# Fitting a nanobody to a bacterial glutaredoxin domain

The surface this binder covers is a patch of helices and loops on a bacterial glutaredoxin domain-containing protein, where hydrophobic side chains lie among acidic ones.

Target sequence: MTIDVYGATWCGDCRQAKNTLDKLGAAYTWHNIEEEEGAADRAVAISGQMHIPVVRYDDGSFQVEPSAVDIKNKLQELGLLAD

Starting nanobody: EVQLQASGGGLVQAGGSLRLSCAASGRTSSIYAMAWFRQAPGKEREFVTAILWRTGLTSYTDSVKGRFTISRDNAKNTVYLEMNSLKPEDTAVYYCATDTGKRGLYAHHERVYDYWGQGTQVTVSS

The two are predicted to dock like this:
């Protein structure tokens, strides 16, 4: 299923989250809050915070500003981690 | 284009309180978020707090949580910063800033904000 990542291209933490998902082989949809209508509002609705990245998983859970370890552990929990 | 006027700074003893104001004019309908930054002598300008214009959701840097409160008056296009329990380390020029580019969810970064006020000096004496 789909992982949703809300963020901005100049955001270092957002690039780190995308790189982590890429390296771990997880598929995700990128939502650029500066370009996609409504994406910023959706990110706020998910997390209730003024922070990006917001990573939402298909089980309805989410992470805000996750570390690489946080992402890896969640992918493992969901059975989405290759290897 | 948005113009910002910050005011309310001054000299206060440690433990005291001040209220800063920042009035916006011009193309204010495009404001997504407003924020306060501060710059102490010899230091980089740093994030203090921000508020989303539509929802009122706030974010604070850790060193001011519980002491500072940001609020907004949408009818006046004005944000306020209530500063309580002031410490000498709060001494700085305080700048208000606006985000009209829908970037406000990365609120602590200066790049988010496209219009800046001239600043107001806050000095906290021991």
């Amino acid at each position: 299923m789909t992982i949703d990542v809300y963020g901005a291209t100049w955001c270092g933490d957002c690039r780190q989250a995308k790189n982590t998902l890429d390296k771990l082989g997880a598929a995700y949809t990128w939502h650029n809050i500066e370009e996609e209508e409504g994406a910023a509002d959706r990110a706020v609705a998910i997390s209730g915070q003024m922070h990006i990245p917001v990573v939402r998983y298909d089980d309805g859970s989410f992470q805000v500003e996750p570390s690489a370890v946080d992402i890896k552990n969640k992918l493992q929990e969901l059975g989405l981690l290759a290897d | 284009e948005v113009q910002l006027q910050a005011s309310g700074g001054g000299l206060v003893q440690a433990g005291g309180s001040l209220r800063l104001s920042c009035a916006a004019s011009g193309r204010t309908s495009s404001i997504y978020a407003m924020a306060w930054f501060r710059q102490a002598p010899g230091k980089e300008r740093e994030f203090v707090t921000a508020i989303l214009w539509r929802t009122g959701l706030t974010s604070y840097t850790d060193s001011v949580k519980g002491r500072f409160t940001i609020s907004r008056d949408n009818a006046k296009n004005t944000v306020y910063l209530e500063m309580n329990s002031l410490k000498p380390e709060d001494t700085a020029v305080y700048y208000c800033a606006t985000d009209t580019g829908k970037r406000g969810l990365y609120a602590h970064h200066e790049r988010v904000y496209d219009y800046w006020g001239q600043g107001t000096q806050v000095t906290v004496s021991s």

The target's helices contribute G12, D13, A40, D41 and V44, and its loops add W10, C11, I33, E34, G48 through I52, and E65. Numbering runs sequentially along each chain, not by an antibody scheme, and CDR1 to CDR3 are the nanobody's binding loops.

All structures and binding effects here are computed, and none has been tested experimentally. Each candidate is made from the current lead, the best design so far.

## L to V at position 57, D to T at position 99

Binder L57 (CDR2) and D99 (CDR3) have no assignable contacts, because the starting design cannot be placed reliably. Would this candidate bind better?

Most likely, and by a wide predicted margin, so it becomes the current lead. V57 rests against target Q49 and M50, while T99 makes no lasting contact. Either swap could be responsible.

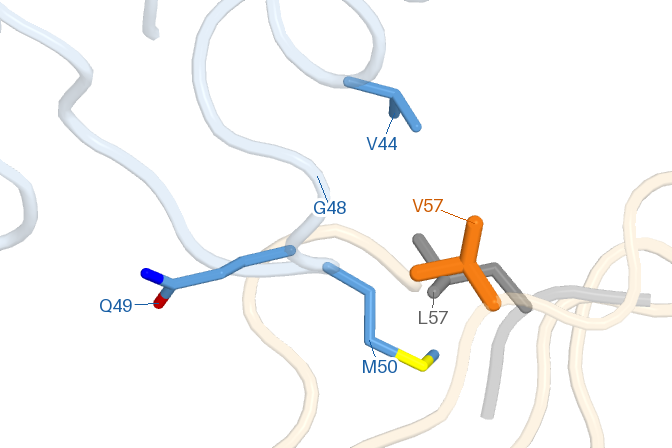
L to V at position 57 near target V44, Q49 and M50, with the old side chain gray, the new one orange and target residues blue. These views use one predicted model apiece and draw its polar contacts as dashes; a bond that most other predictions lack is treated as absent in the text.

## A to Y at position 33

Binder A33 in CDR1 grazes target M50. Does tyrosine help, hurt or change nothing?

It hurts predicted binding badly. No convincing pose emerges, perhaps because the ring lacks room.

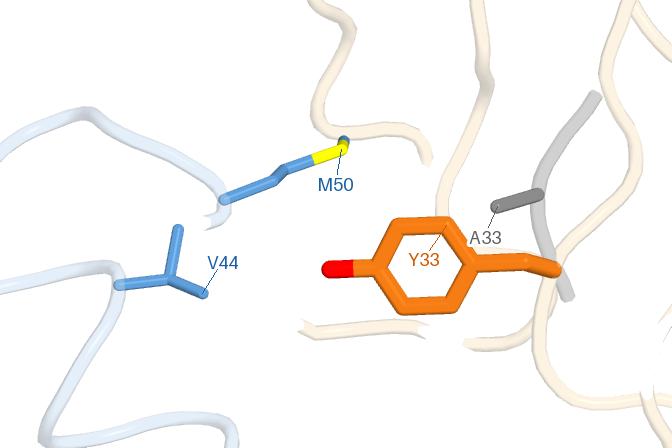
A to Y at position 33, with target V44 and M50.

## A to V at position 50

Binder A50 in CDR2 sits against target M50. Should we expect weaker binding with valine?

Yes, much weaker binding is expected. The nanobody loses its defined placement, suggesting that even modest extra bulk crowds this contact.

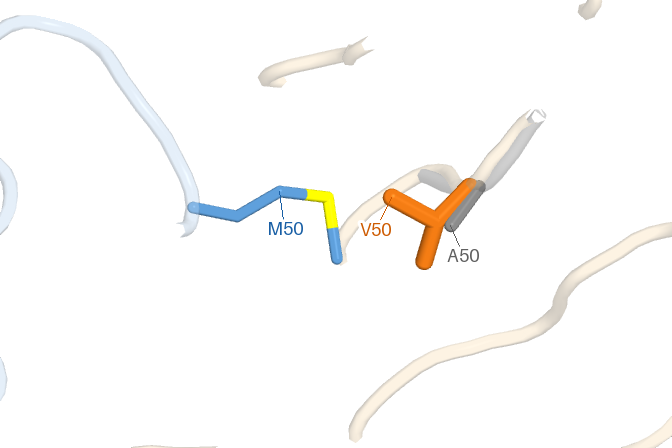
A to V at position 50, overlaid on the earlier pose beside target M50.

## H to R at position 108

Binder H108 in CDR3 hydrogen-bonds to target E65. How would arginine shift binding?

Binding is predicted to strengthen, and the swap is kept. R108 leans on target H51 and forms a salt bridge with E65, an acid that probably suits its reach and positive charge.

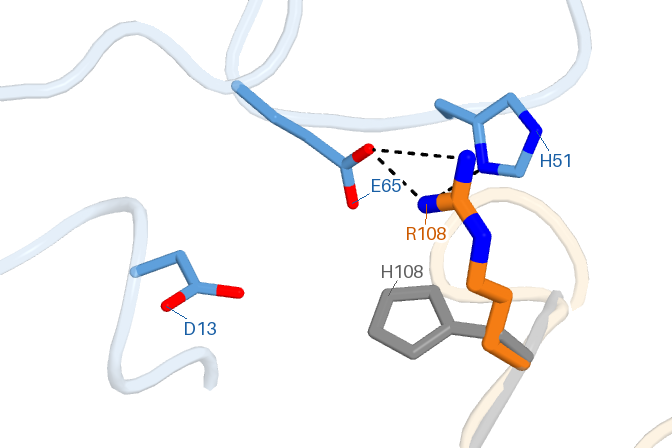
H to R at position 108, with target D13, H51 and E65.

## Y to N at position 106

Binder Y106 in CDR3 contacts target W10, C11, D13 and I52, hydrogen-bonding to D13's side chain and backbone. Would asparagine beat the current lead?

Probably not; it is predicted to fall short. N106 only brushes target W10 and M50, apparently too small to replace the ring.

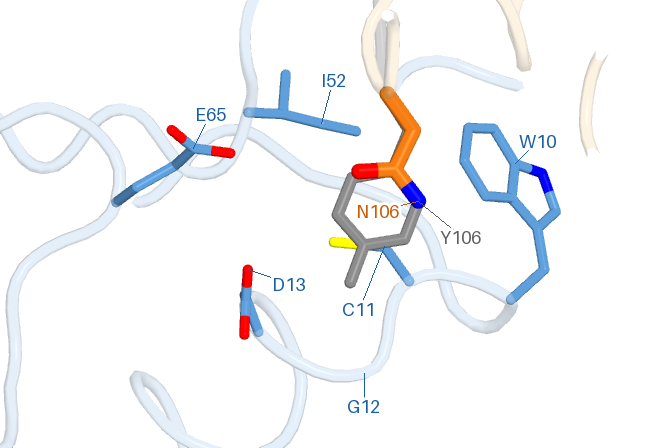
Y to N at position 106, with target W10, C11, D13 and I52.

## V to S at position 112

Binder V112 in CDR3 lightly touches target W10. Is serine helpful, harmful or neutral?

It helps predicted binding greatly and is carried forward. S112 has no stable target contact, but binder K102 gains a hydrogen bond to target I33's backbone, and binder L105 now meets target I52. The benefit may come indirectly, from how CDR3 settles.

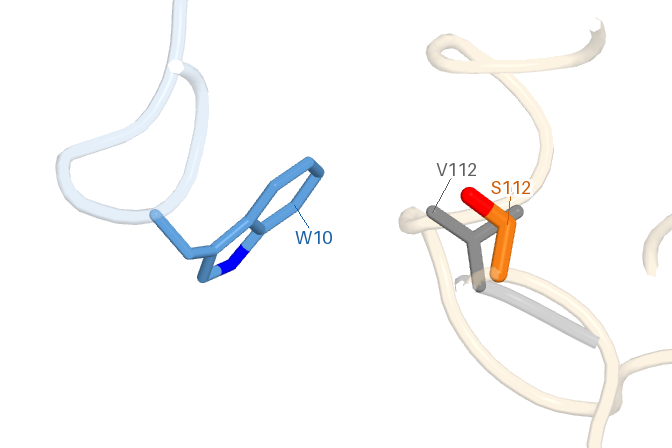
V to S at position 112, with target W10.

## S to G at position 59

Binder S59 in CDR2 lies against target M50 and H51, hydrogen-bonding to the latter. Would you anticipate weaker binding with glycine?

Yes, far weaker binding is predicted, with no dependable pose. Losing the hydroxyl and loosening the backbone could both contribute.

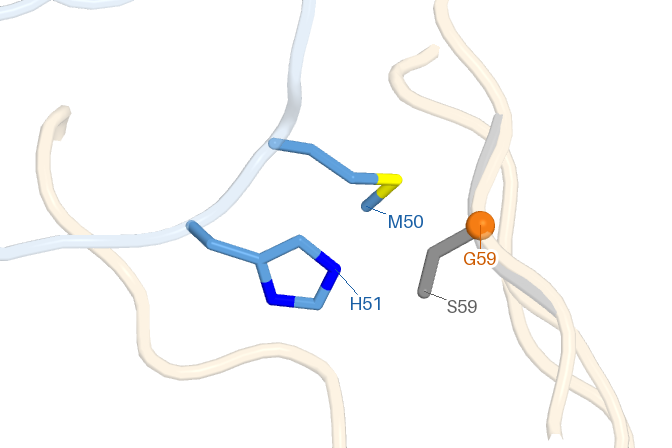
S to G at position 59, overlaid on the earlier pose beside target M50 and H51.

## K to M at position 102

Binder K102 in CDR3 touches target I33 and A40 and hydrogen-bonds to I33's backbone. What would methionine do to binding?

It is expected to weaken it. M102 packs against target I33, E34 and A40 but cannot donate that hydrogen bond, which seems to matter more than added packing.

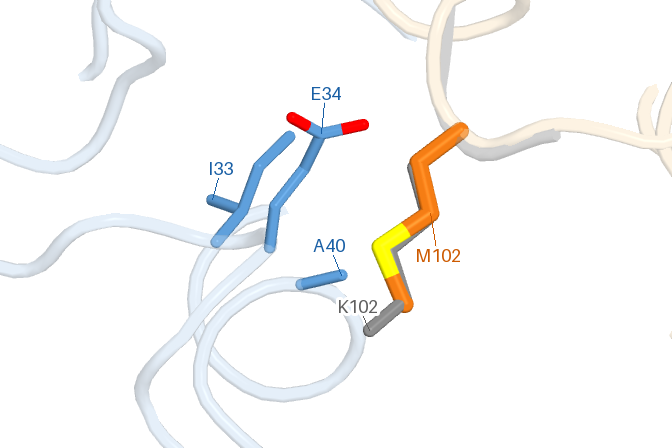
K to M at position 102, with target I33, E34 and A40.

## R to W at position 103

Binder R103 in CDR3 rests on target W10. If built, would a tryptophan candidate outdo the current lead?

Probably not; its predicted binding falls far short, and its placement is uncertain. A broad, rigid ring may not fit where flexible arginine does.

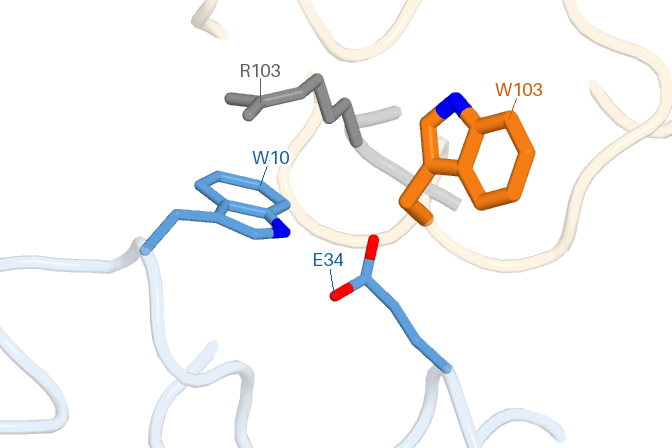
R to W at position 103, with target W10 and E34.

## L to I at position 105

Binder L105 in CDR3 nestles among target I33, A40, V44, M50 and I52, with a backbone-to-backbone hydrogen bond to I52. Does its isomer help, hurt or make no difference?

It hurts severely in the prediction. I105 loses target M50, and its backbone bond moves to target H51. Binder Y32, A107 and R108 gain polar links to target D41, M50 and D13 respectively, but binder S59 and K102 lose their hydrogen bonds. Branching nearer the backbone seems to rearrange the interface.

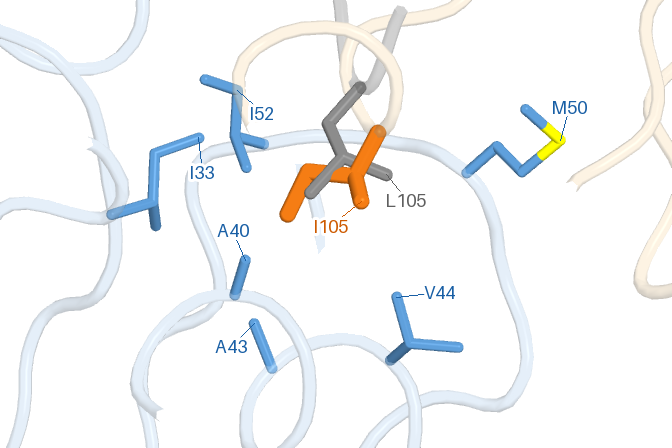
L to I at position 105, with target I33, A40, V44, M50 and I52.

## R to K at position 54

Binder R54 in CDR2 forms a salt bridge with target D41. Should lysine bind less well?

No, comparable binding is expected, and the current lead stays. K54 holds no steady contact, so this bridge may contribute little.

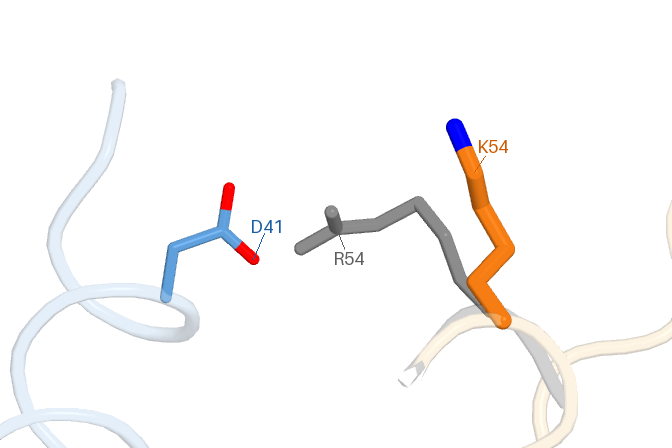
R to K at position 54, with target D41.

## L to E at position 52, R to L at position 108

Binder L52 in CDR2 covers target V44 and M50, while binder R108 bonds to target H51 and E65. How would binding respond to both swaps?

It is predicted to weaken sharply, leaving no reliable pose. Placing a charge against hydrophobic residues and removing a salt bridge are both plausible causes.

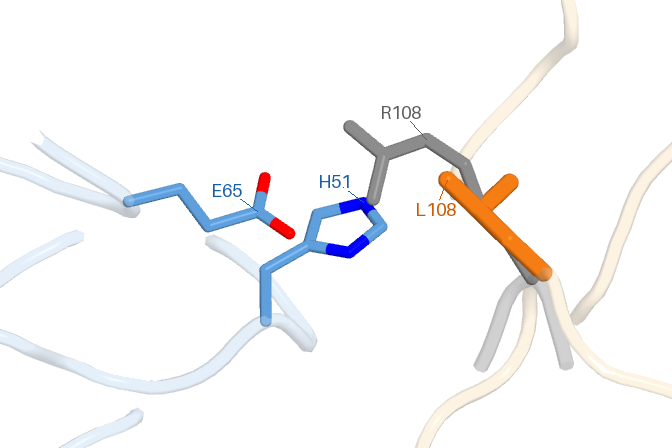
R to L at position 108, overlaid on the earlier pose beside target H51 and E65.

## R to S at position 54, R to H at position 108

These binder arginines pair with target D41 and E65 respectively. Would this candidate surpass the current lead?

Probably not; modelled binding is weaker. S54 has no lasting contact, H108 only skims target D13, H51 and E65, and binder L105 loses its packing against target I52. The earlier single swaps point toward position 108 as the likelier cause.

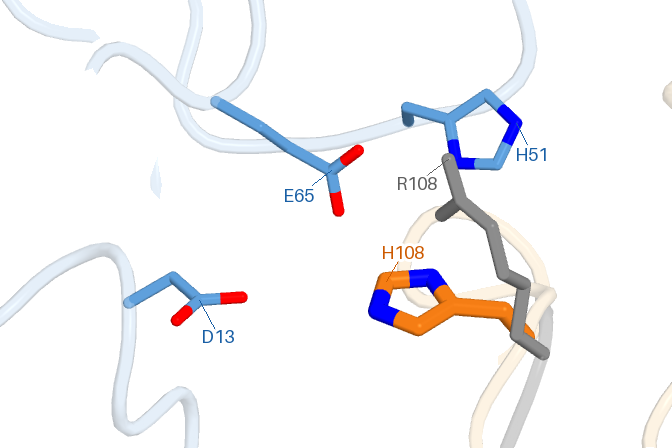
R to H at position 108, with target D13, H51 and E65.

## I to Y at position 51

Binder I51 in CDR2 just reaches target M50. Is tyrosine a gain, a loss or neutral?

It is neutral in the prediction and is not kept. Y51 touches target M50 just as lightly, suggesting that this side chain matters little to the interface.

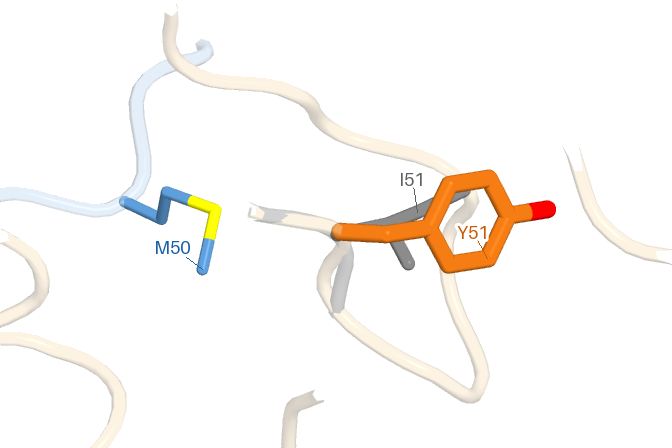
I to Y at position 51, with target M50.

## R to F at position 103, L to W at position 105

Binder R103 meets target W10, and binder L105 fills the hydrophobic pocket around target V44. Would you expect these aromatics to bind less well?

Yes, far poorer binding is predicted, without a settled pose. Crowding is plausible, though neither swap can be singled out.

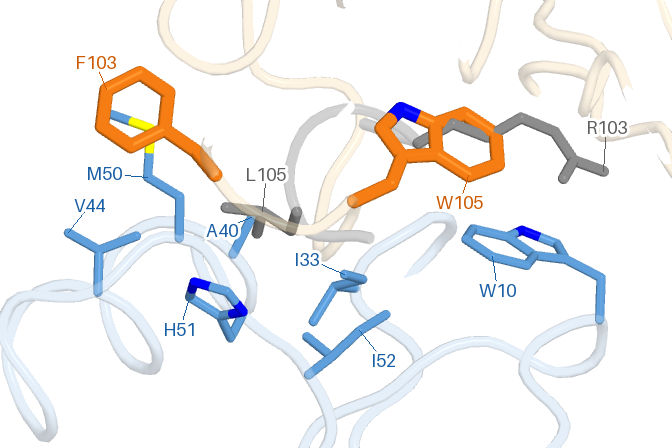
R to F at position 103 and L to W at position 105, with target W10, I33, V44, M50 and I52.

## L to Y at position 105

Binder L105 contacts target I33, A40, V44, M50 and I52. Which way would tyrosine move binding?

Predicted binding drops steeply, and no clear pose remains. The pocket probably cannot accommodate the ring.

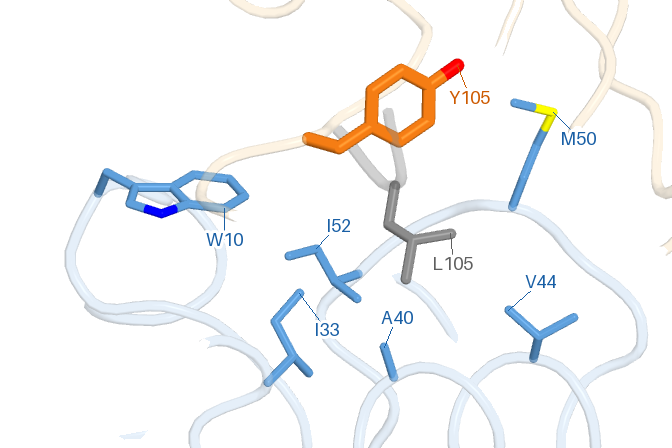
L to Y at position 105, overlaid on the earlier pose among target W10, I33, A40, V44, M50 and I52.

## L to M at position 105, Y to V at position 106

Binder L105 occupies that pocket, while binder Y106 covers target W10, C11 and D13. Could this pair of swaps beat the current lead?

Probably not; it is predicted to fall far behind. M105 keeps the backbone bond but loses target A40, and V106 touches target W10, C11 and I52 but loses D13. Poorer fit at either position could explain it.

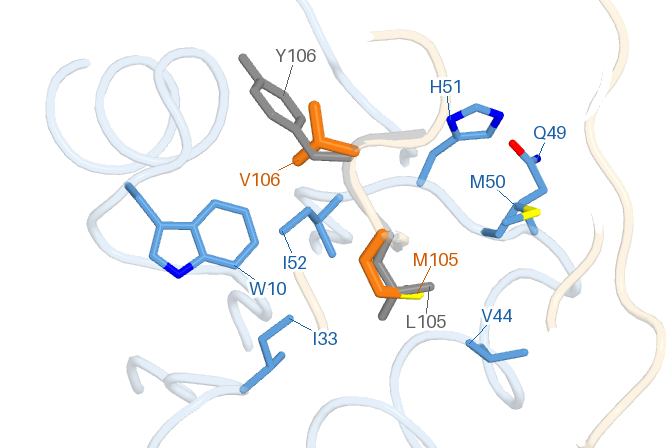
L to M at position 105 and Y to V at position 106, with target W10, I33, V44, M50 and I52.

## L to F at position 105

Binder L105's neighbours, including target I33, V44 and I52, are nonpolar. Does phenylalanine help, hurt or leave things even?

It hurts predicted binding greatly, and the candidate cannot be placed with confidence. Tyrosine's hydroxyl was therefore probably not the main problem; shape seems to be.

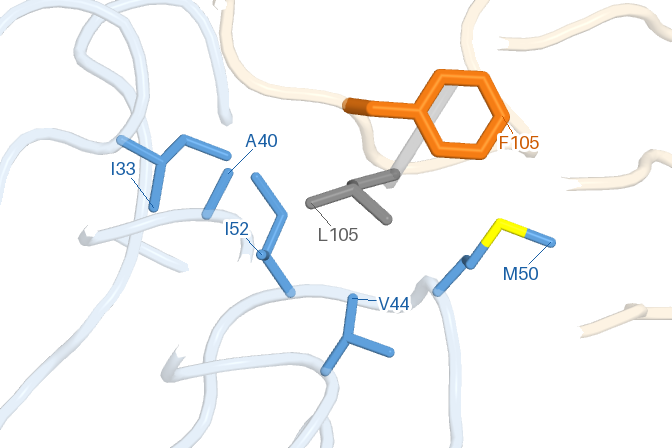
L to F at position 105, with target I33, A40, V44, M50 and I52.

## T to F at position 58, R to Y at position 108

Binder T58 in CDR2 grazes target M50, and binder R108 bonds to target H51 and E65. Should we anticipate a loss?

Yes, weaker binding is predicted. F58 still only grazes target M50, while Y108 rests on target H51 without the hydrogen bond or salt bridge. Those losses are the likelier cause, though the swaps are not separated.

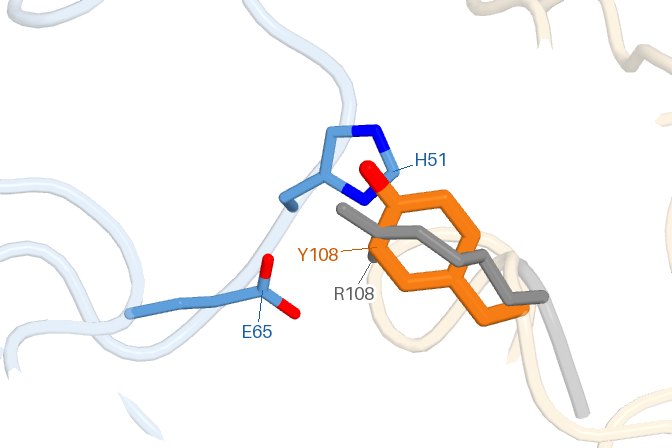
R to Y at position 108, with target H51 and E65.

## What this target wants from a binder

The best design overall: EVQLQASGGGLVQAGGSLRLSCAASGRTSSIYAMAWFRQAPGKEREFVTAILWRTGVTSYTDSVKGRFTISRDNAKNTVYLEMNSLKPEDTAVYYCATTTGKRGLYARHERSYDYWGQGTQVTVSS

It carries V57, T99, R108 and S112, has a confidently modelled interface, and is predicted to bind far better than the start.

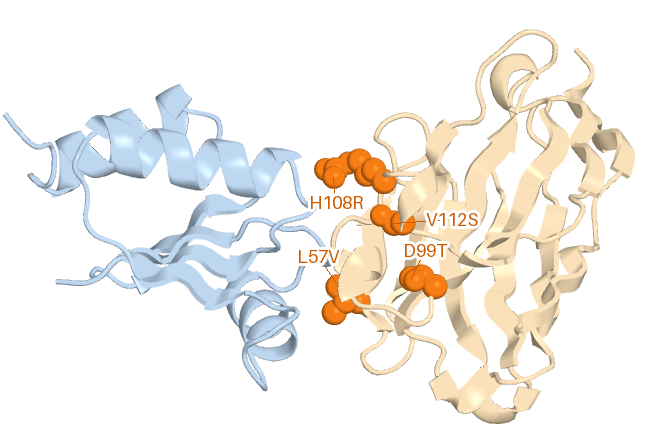
The final complex, with the target pale blue, the binder pale orange and side chains changed from the start as orange spheres.

In the binder's CDR3, the predictions favor leucine at 105, filling the target's hydrophobic pocket and pairing with the backbone of target I52. Around it, they favor lysine at 102 for target I33's backbone, arginine at 103 and tyrosine at 106 against target W10, and arginine at 108 for target H51 and E65. Serine is preferred to valine at 112, probably indirectly.

Around target M50, they favor small alanines at binder positions 33 and 50, hydrophobic L52 and V57, and a hydrogen-bonding serine at 59. Binder positions 51 and 54 appear more forgiving.

The predictions argue against extra bulk at binder positions 33 and 50, glycine at 59, aromatic rings at 103 or 105, and giving up the positive charge at 108. At 105, hydrophobicity alone seems insufficient, since even isoleucine is strongly disfavored.